# Substitutions at a Lysine- and Arginine-Rich Face of a DUF2750 Domain Protein

## The site and the starting sequence

The target was a DUF2750 domain-containing protein from Flavobacteriales. The face considered here is crowded with lysines and arginines, interspersed with polar side chains, a few acids and a single valine. Such a surface poses a chemical problem: a binder must answer the positive charge while still finding enough nonpolar surface to bury, and the long basic side chains must supply much of that surface themselves.

Target sequence: MFQDSITLKNRHQKFIKTVSENGIVYGLKSKNGFATSSSTQFEDDDGNPIGMICFWAEKVRAKSCAKDEWKKYNVTEIPLAEFMENWCVGMANDGLLIGTQFDQNLFGHEIEPLDLILELTSELKSIGKDLNFRKFNGIADLEKQVKESKN

The binder was an 83-residue minibinder that met this face mainly through its helices 2 and 3.

Starting binder sequence: MTEEELKELEKQIEDNLEKAIDLKREMEKNGIKPEDNPVPAVYGRMLMQIYDQVDEAEFLGEISPELAKEAKALVAKSWEALQ

Co-folded model of the target and the binder:
Amino acid sequence: MFQDSITLKNRHQKFIKTVSENGIVYGLKSKNGFATSSSTQFEDDDGNPIGMICFWAEKVRAKSCAKDEWKKYNVTEIPLAEFMENWCVGMANDGLLIGTQFDQNLFGHEIEPLDLILELTSELKSIGKDLNFRKFNGIADLEKQVKESKN
Amino acid sequence: MTEEELKELEKQIEDNLEKAIDLKREMEKNGIKPEDNPVPAVYGRMLMQIYDQVDEAEFLGEISPELAKEAKALVAKSWEALQ
């Protein structure tokens, strides 16, 4: 059964709301690092699928994907501040995409890490939350620097 | 989805979970290794489809956040019990 694009977009929007409210992002980690995949929608300039790391808002959703080649991976919590300033910024520097809310059939939303940061800062502001970062003075500072880097 | 449809779905989850656990147990008694047992994968996939349906219904405002939280907790608990 195919998931339509509206369903995947709705699921991604729930990811944004849920992680902003809870302050936690889930990933799949082994001794050798986080599980990686390749984009099905985007290619680099050489025609190769862009590398991707997946994240989830709910533990059971992440755990349901820990099968087949990802069977050895364990669900790992990441604080939202660490996710934004370390993972998203680092993945942008490495040219990777983020997959959000992938299901066990490997359907989910793919997004550039800096765009994901901006969606998260927008949601955090709308619910009146801020975060403590090591490298930035709150979400307004992070947002400003990301917007400046994209210009 | 309506709230009445959600309650019927929750009842089906509970009934089907009991049957799935019994089937898993019987297959393992008959020599199927736990890692080769198909029941967790088959029923687990069905449970996660329900999880997705409830999550989307909540996002669209069709069911309340409170009812969606309860249903998703039931699905997650049921999924874990099958592993």
């Amino acid at each position: 059964m195919f998931q339509d694009s509206i369903t995947l977009k709705n699921r991604h929007q729930k990811f944004i709301k849920t992680v902003s409210e809870n302050g936690i992002v889930y990933g799949l980690k082994s001794k050798n690092g986080f599980a990686t995949s390749s984009s099905t929608q985007f290619e680099d300039d050489d025609g190769n699928p862009i590398g991707m790391i997946c994240f989830w808002a709910e533990k059971v959703r992440a755990k349901s994907c820990a099968k087949d080649e990802w069977k050895k991976y364990n669900v790992t919590e990441i604080p939202l501040a660490e996710f934004m300033e370390n993972w998203c910024v680092g993945m942008a520097n490495d040219g990777l995409l983020i997959g959000t809310q992938f299901d066990q059939n490997l359907f989910g939303h793919e997004i550039e890490p800096l765009d994901l940061i901006l969606e998260l800062t927008s949601e955090l502001k709308s619910i009146g939350k801020d975060l403590n970062f090591r490298k930035f003075n709150g979400i307004a500072d992070l947002e400003k620097q990301v917007k400046e880097s994209k210009n | 989805m309506t709230e009445e449809e959600l309650k019927e779905l929750e009842k089906q989850i509970e009934d089907n979970l009991e049957k799935a656990i019994d089937l898993k147990r019987e297959m393992e008694k008959n020599g199927i290794k736990p890692e080769d047992n198909p029941v967790p994968a088959v029923y687990g996939r069905m449970l996660m489809q329900i999880y997705d349906q409830v999550d989307e219904a909540e996002f669209l405002g069709e069911i309340s956040p409170e009812l969606a939280k309860e249903a998703k907790a039931l699905v997650a608990k049921s999924w874990e019990a099958l592993q």

On helix 2 of the binder, Asp52, Asp55 and Glu58 formed salt bridges with the target's Arg11, Lys14 and Arg61. Met48, Tyr51 and Phe59 supplied packing on the same helix, and Trp79 did so on helix 3. Binder Lys72 lay near the target's Lys14, a pairing of like charges.

Nothing described here was made or tested in a laboratory; the structures and the effects on binding are all computed. Each step altered the parent sequence, meaning the best version so far, and substitutions were carried forward only when predicted binding improved.

## Aromatic side chains on helices 2 and 3

The first step was F59L. In the parent sequence, Phe59 lay against the target's Asn10, Gln13 and Lys14. The substitution was predicted to weaken binding greatly, so phenylalanine was kept. The model gave no reliable placement for the variant, and the contacts therefore cannot explain the result.

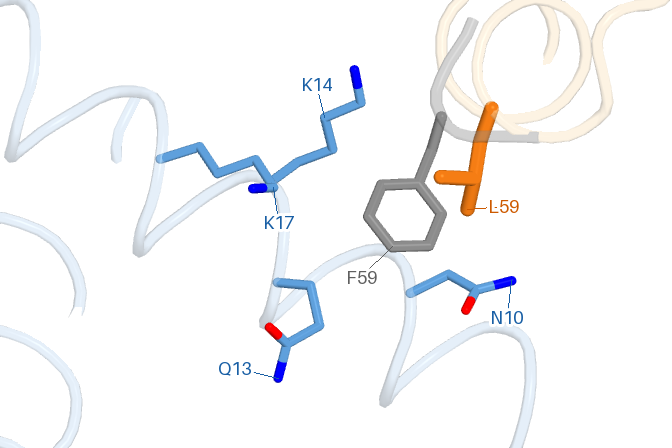
Close-up of F59L with the target's Asn10, Gln13, Lys14 and Lys17; the old side chain is gray, the new one orange and the target's residues blue. Each close-up shows one of several predicted models, with close polar atoms joined by dashes; the text follows the consensus of the predictions, so the two can differ.

The second step, W79F, addressed helix 3, where Trp79 rested on the target's Val60, Lys63 and Ser64. Predicted affinity was higher, and Phe79 entered the parent sequence. The new ring touched the same three residues. A smaller aromatic side chain may simply have fitted this spot with less crowding.

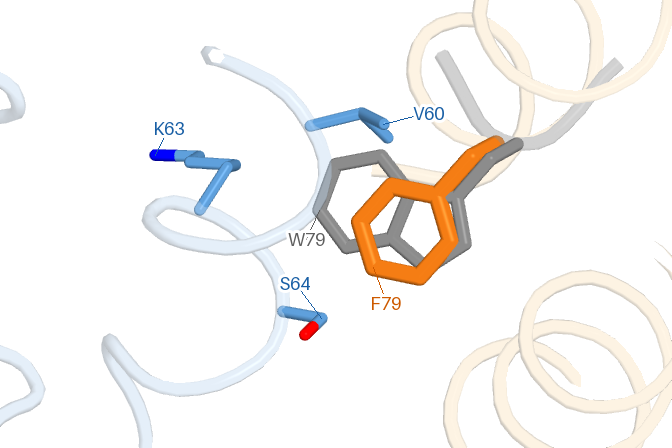
Close-up of W79F with the target's Val60, Lys63 and Ser64.

## The acidic and nonpolar positions of helix 2

The third step combined Q49Y, D52L and D55E. Gln49 had only grazed the target's Gln104. Asp52 bridged to Arg11 and Arg61, while Asp55 bridged to Lys14 and Arg61 and sat near the target's Glu58, a like charge. Together the substitutions were predicted to diminish binding severely, and the parent sequence stood. No dependable pose was obtained. Loss of the negative charge at position 52 is a plausible contributor, but the three effects cannot be separated.

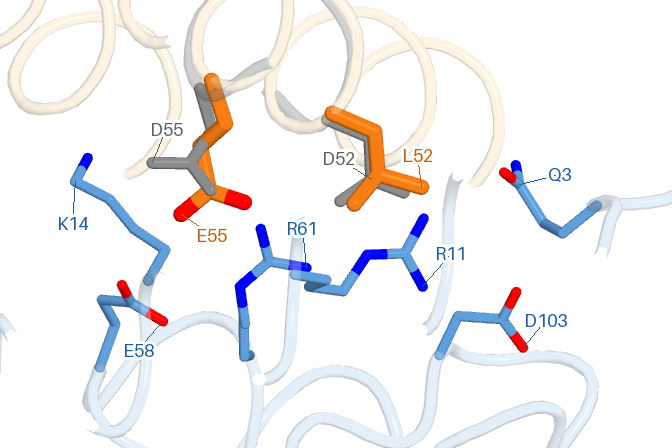
Close-up of D52L and D55E, with the variant laid onto the earlier design's pose, near the target's Arg11, Lys14, Glu58 and Arg61.

Next came D52M, F59Y and A76Y. Asp52 held its salt bridges with Arg11 and Arg61, Phe59 covered Asn10, Gln13 and Lys14, and Ala76 touched Val60. Predicted affinity was much lower, and none of the three was retained. Again the variant had no trustworthy placement. Methionine cannot replace the charge of Asp52, which may have mattered, although the two added tyrosines could equally have contributed.

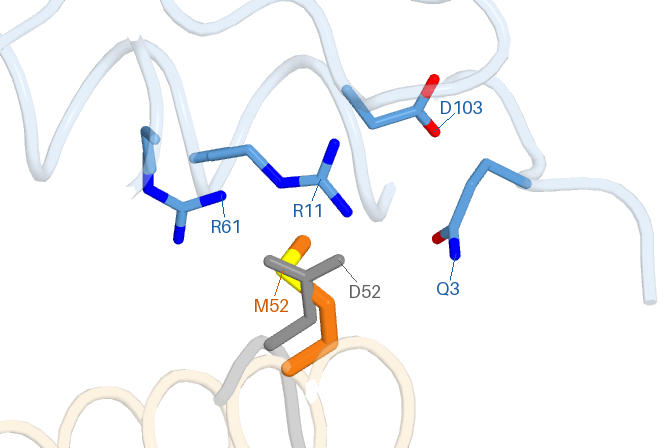
Close-up of D52M, with the variant laid onto the earlier design's pose, near the target's Arg11, Arg61 and Asp103.

The fifth step was Y51L alone. Tyr51 had packed against the target's Val60 and Arg61. This substitution was predicted to weaken binding by a wide margin, leaving tyrosine in place. Leu51 met Glu58 and Arg61 instead, and the whole binder shifted. Leu47 moved onto Val60, Phe79 reached Lys59, and Glu80 formed a salt bridge with Lys59. In exchange, the hydrogen bond from the backbone of Arg45 to Gln104 disappeared, as did the salt bridge between Asp55 and Lys14. Those losses probably outweighed the gains.

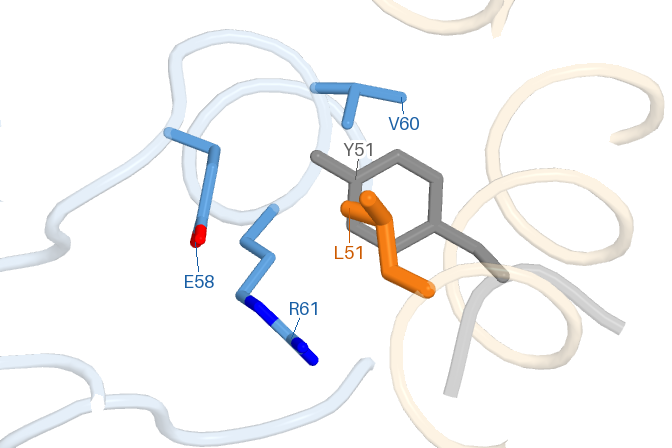
Close-up of Y51L with the target's Glu58, Val60 and Arg61.

F59L was then tried again, now with Phe79 in the parent sequence. Phe59 still covered Asn10, Gln13 and Lys14. Binding was predicted to be weaker, though not drastically so, and phenylalanine stayed. Leu59 contacted Asn10, Gln13 and Lys17, and Tyr51 gained a contact with the target's Glu58. However, the salt bridges from Asp52 to Arg11 and from Asp55 to Lys14 were lost, which may account for the decline.

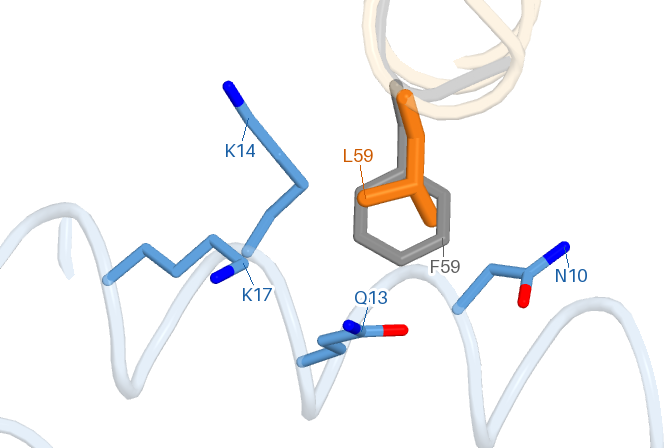
Close-up of F59L with the target's Asn10, Gln13, Lys14 and Lys17.

The seventh step, M48F, replaced a flexible side chain that touched Val60, Arg61, Ser64 and Gln104 on the target. It was predicted to diminish binding strongly, so Met48 remained. Phe48 kept all of those contacts except Arg61. Around it, the backbone hydrogen bond to Gln104 passed from Arg45 to Gly44, Arg45 no longer packed against Gln104, and Phe79 came away from Val60. The stiffer, bulkier ring may have disturbed its neighbors.

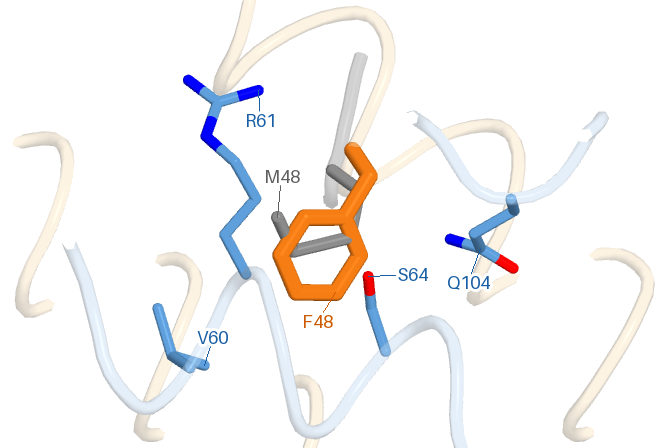
Close-up of M48F with the target's Val60, Arg61, Ser64 and Gln104.

## Combined positions on helices 2 and 3

The eighth step joined Y51D, A76L and F79Q. Tyr51 lay on Val60 and Arg61, Ala76 on Val60, and Phe79 on Val60, Lys63 and Ser64. The combination was predicted to weaken binding heavily and was not kept. With no reliable pose, its contacts are unknown. Giving up two aromatic side chains for polar ones probably cost nonpolar packing, but the share due to each change is unclear.

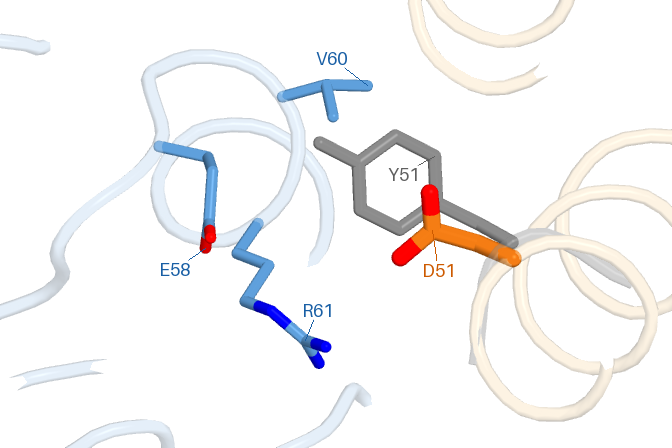
Close-up of Y51D, with the variant laid onto the earlier design's pose, near the target's Glu58, Val60 and Arg61.

M48E, D55E and E58Q followed. Met48 touched Val60, Arg61, Ser64 and Gln104; Asp55 bridged to Lys14 and Arg61; and binder Glu58 formed a salt bridge with Lys14. Predicted affinity fell sharply, and the parent sequence was unchanged. The variant's placement was too uncertain to interpret. Glutamine at position 58 lacks the charge that had faced Lys14, one possible cause among three.

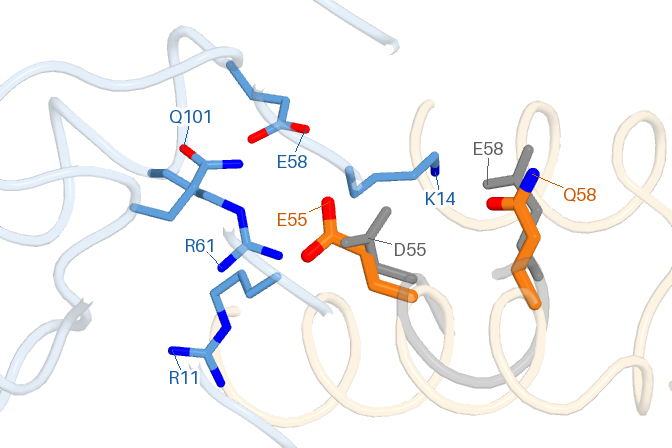
Close-up of D55E and E58Q, with the variant laid onto the earlier design's pose, near the target's Arg11, Lys14, Glu58 and Arg61.

The tenth step brought together Y51L, F59L and K72L. Tyr51 rested on Val60 and Arg61, Phe59 covered Asn10, Gln13 and Lys14, and Lys72 sat close to Lys14 with the same charge. The trio was predicted to strengthen binding greatly, and all three substitutions joined the parent sequence. Leu51 lay on Arg61, Leu59 on Asn10, Gln13 and Lys17, and Leu72 on the target's Glu58. Asp52 also reached Thr7, and Lys69 formed a salt bridge with Glu21. These gains came despite the loss of the Arg45 backbone hydrogen bond to Gln104, the Met48 contact with Gln104, and the salt bridge between Asp55 and Lys14.

Removing the like-charge pairing at Lys72 may have helped, but K72L was never tested alone. Y51L and F59L had each lowered predicted affinity as single substitutions, so the benefit appears to depend on the combination.

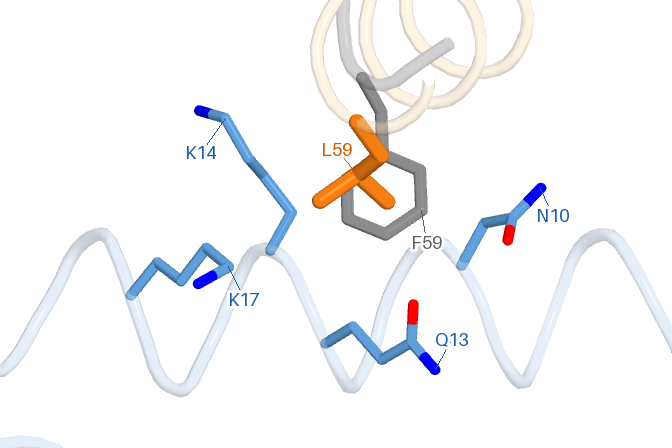
Close-up of F59L with the target's Asn10, Gln13, Lys14 and Lys17.

The new leucines were revisited in L59F, L72F and A76L. Leu59 touched Asn10, Gln13 and Lys17, Leu72 lay on the target's Glu58, and Ala76 only brushed Val60. Binding was predicted to be far weaker, and the leucines at 59 and 72 were kept, along with Ala76. No dependable pose emerged. Added bulk at all three positions may have crowded the interface, though the contacts cannot confirm it.

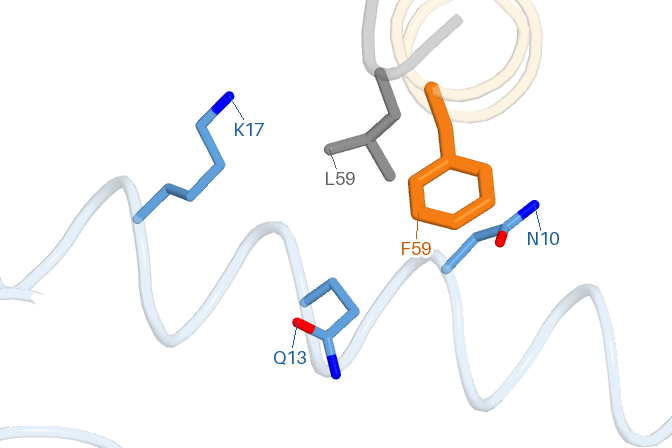
Close-up of L59F with the target's Asn10, Gln13 and Lys17.

## The loop at position 35

E35G altered a loop residue that had no lasting contact with the target. Predicted affinity was essentially unchanged, and the parent sequence kept Glu35. Glycine made no lasting contact either, consistent with a position that lies outside the interface.

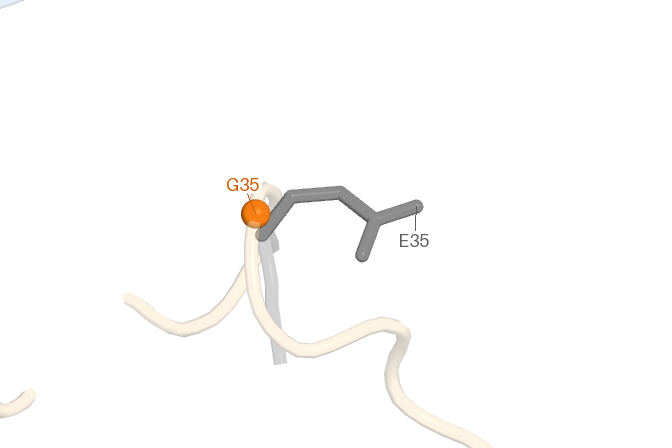
Close-up of E35G, where no target residue is close enough to be drawn.

## Positions 55 and 59, with nearby residues

D55E was next tested by itself. Asp55 packed against Lys14, bridged to Arg61 and remained close to the target's Glu58. The substitution was predicted to weaken binding, a clear but not extreme effect, so aspartate stayed. Glu55 kept every one of these contacts, which therefore do not explain the loss. Its longer side chain may fit less comfortably.

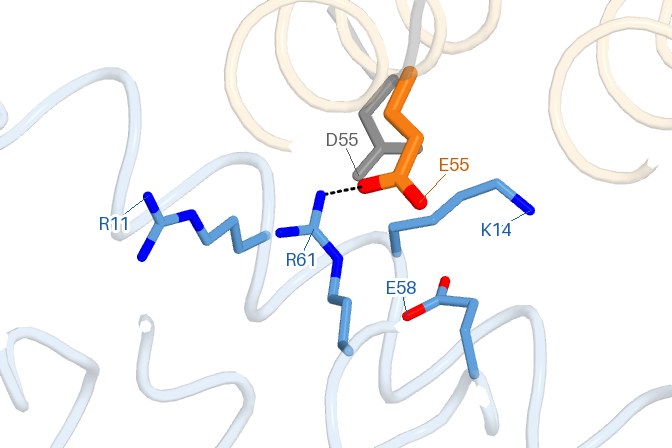
Close-up of D55E with the target's Arg11, Lys14, Glu58 and Arg61.

L59T tested a small, polar side chain where Leu59 had packed against Asn10, Gln13 and Lys17. It was predicted to diminish binding greatly, and leucine was retained. Thr59 formed a hydrogen bond with Asn10 but no longer covered Gln13 or Lys17. That single polar contact probably did not repay the lost nonpolar packing.

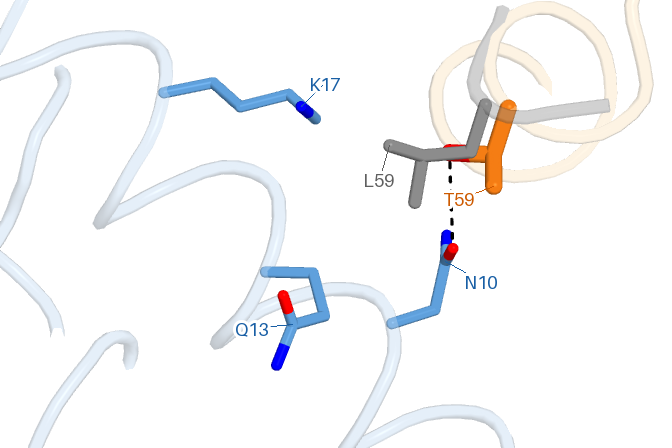
Close-up of L59T with the target's Asn10, Gln13 and Lys17.

The next combination was D55I, E56L and L72Y. Asp55 packed against Lys14 and bridged to Arg61, Glu56 only skimmed Asn10, and Leu72 lay on the target's Glu58. Predicted affinity was far lower, and the parent sequence was left as it was. Ile55 touched Asn10 and Lys14, Leu56 still just skimmed Asn10, and Tyr72 moved to Lys14. Leu59 lost Lys17. The missing charge opposite Arg61 is a likely factor, but not an isolated one.

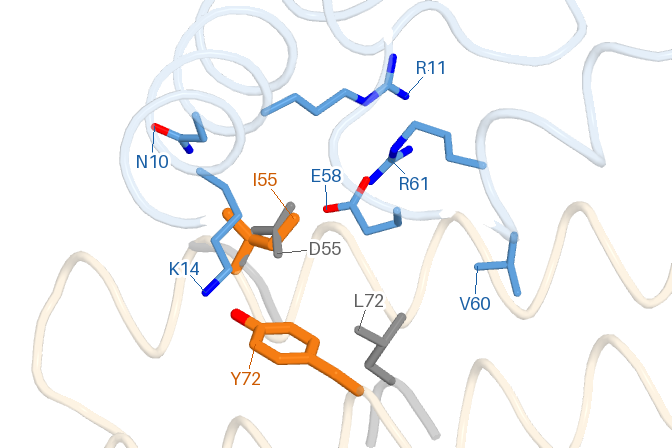
Close-up of D55I and L72Y with the target's Asn10, Lys14, Glu58 and Arg61.

## From helix 1 to the ends of the interface

E14M, L51Y and E80K came together. Glu14, on helix 1, had no stable contact with the target; Leu51 rested on Arg61; and Glu80 came only marginally near Lys63. The set was predicted to weaken binding markedly, and Leu51 was kept. The model found no reliable placement. Lysine at position 80 could repel the target's Lys63, but the return to tyrosine at 51 may also have contributed.

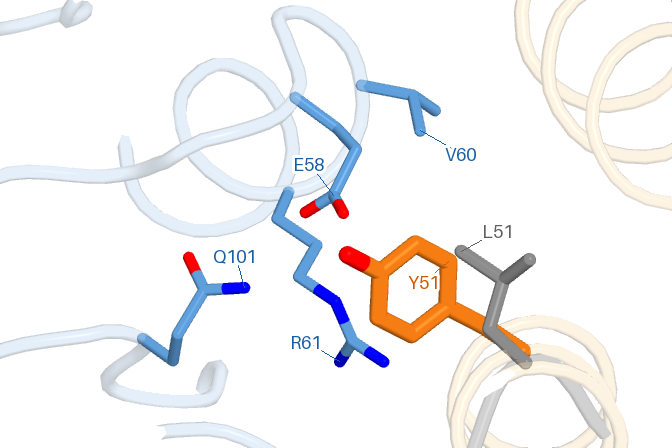
Close-up of L51Y, with the variant laid onto the earlier design's pose, near the target's Glu58, Val60 and Arg61.

Another group comprised G44A, L51S and E58N. Gly44 had slight contact with Gln104, Leu51 lay on Arg61, and binder Glu58 bridged to Lys14. Together they were predicted to reduce binding severely, and none was adopted. The pose was again unreliable. Loss of the negative charge at position 58 and of nonpolar surface at 51 could each have played a part.

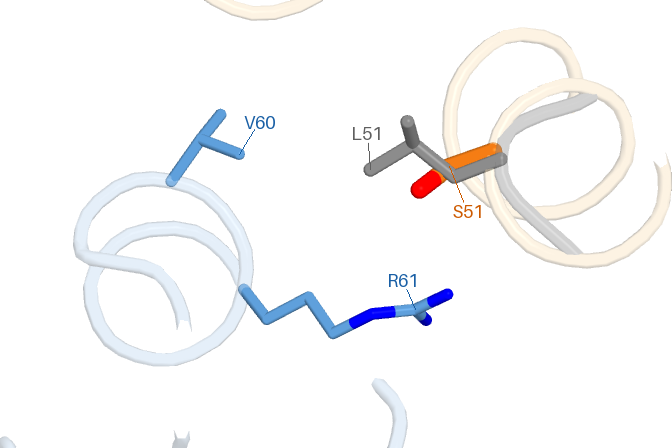
Close-up of L51S, with the variant laid onto the earlier design's pose, near the target's Val60 and Arg61.

R45A, M48S and D52I were also combined. Arg45 sat near the target's Lys67, a like charge; Met48 packed against Val60, Arg61 and Ser64; and Asp52 touched Thr7 and Arg11 while bridging to Arg11 and Arg61. Binding was predicted to be much weaker, so the parent sequence was retained. Ala45 barely met Gln104, Ser48 lay on Gln104, and Ile52 turned up against Asp103. Leu59 lost Gln13 and Lys17, and the salt bridge between Lys69 and Glu21 was gone. The loss of Asp52's charge probably contributed, even though R45A also removed a like-charge pairing.

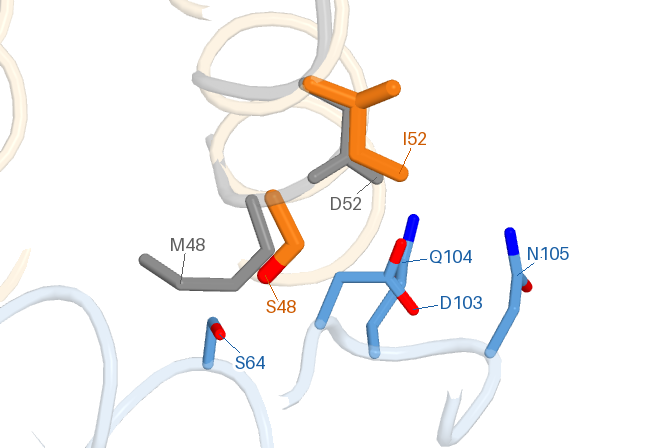
Close-up of D52I and M48S, with the old binder laid onto the new pose, near the target's Ser64, Asp103, Gln104 and Asn105.

## The best sequence and what the site favors

The best design carried Y51L, F59L, K72L and W79F, and was predicted to bind far more strongly than the starting sequence.

Best binder sequence: MTEEELKELEKQIEDNLEKAIDLKREMEKNGIKPEDNPVPAVYGRMLMQILDQVDEAELLGEISPELAKEALALVAKSFEALQ

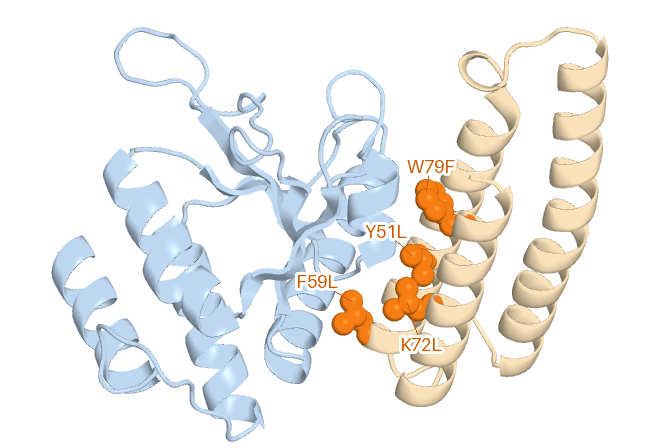
The whole final complex, with the target pale blue, the binder pale orange and the side chains that differ from the start shown as orange spheres.

The predictions favor acidic side chains at binder positions 52, 55 and 58, facing the target's Arg11, Lys14 and Arg61. At 55, aspartate was preferred to glutamate when tested alone. Neutral replacements at all three positions appeared only in combinations, so their individual costs remain uncertain.

Nonpolar side chains are favored between and beside these charges. Methionine suited position 48 better than phenylalanine, and phenylalanine suited 79 better than tryptophan. Leucines at 51, 59 and 72 worked as a set alongside Phe79; the first two should not be assumed to help on their own. At 59, threonine was a poor exchange for leucine.

The predictions advise against placing a lysine at position 72, near the target's Lys14, although that point was never isolated. Larger side chains at Ala76 appeared only in groups that weakened predicted binding, a reason for caution rather than a firm rule. Lys69, facing the target's Glu21, is worth keeping as a possible charge pair, though it was never varied. Position 35 appears tolerant, at least to glycine.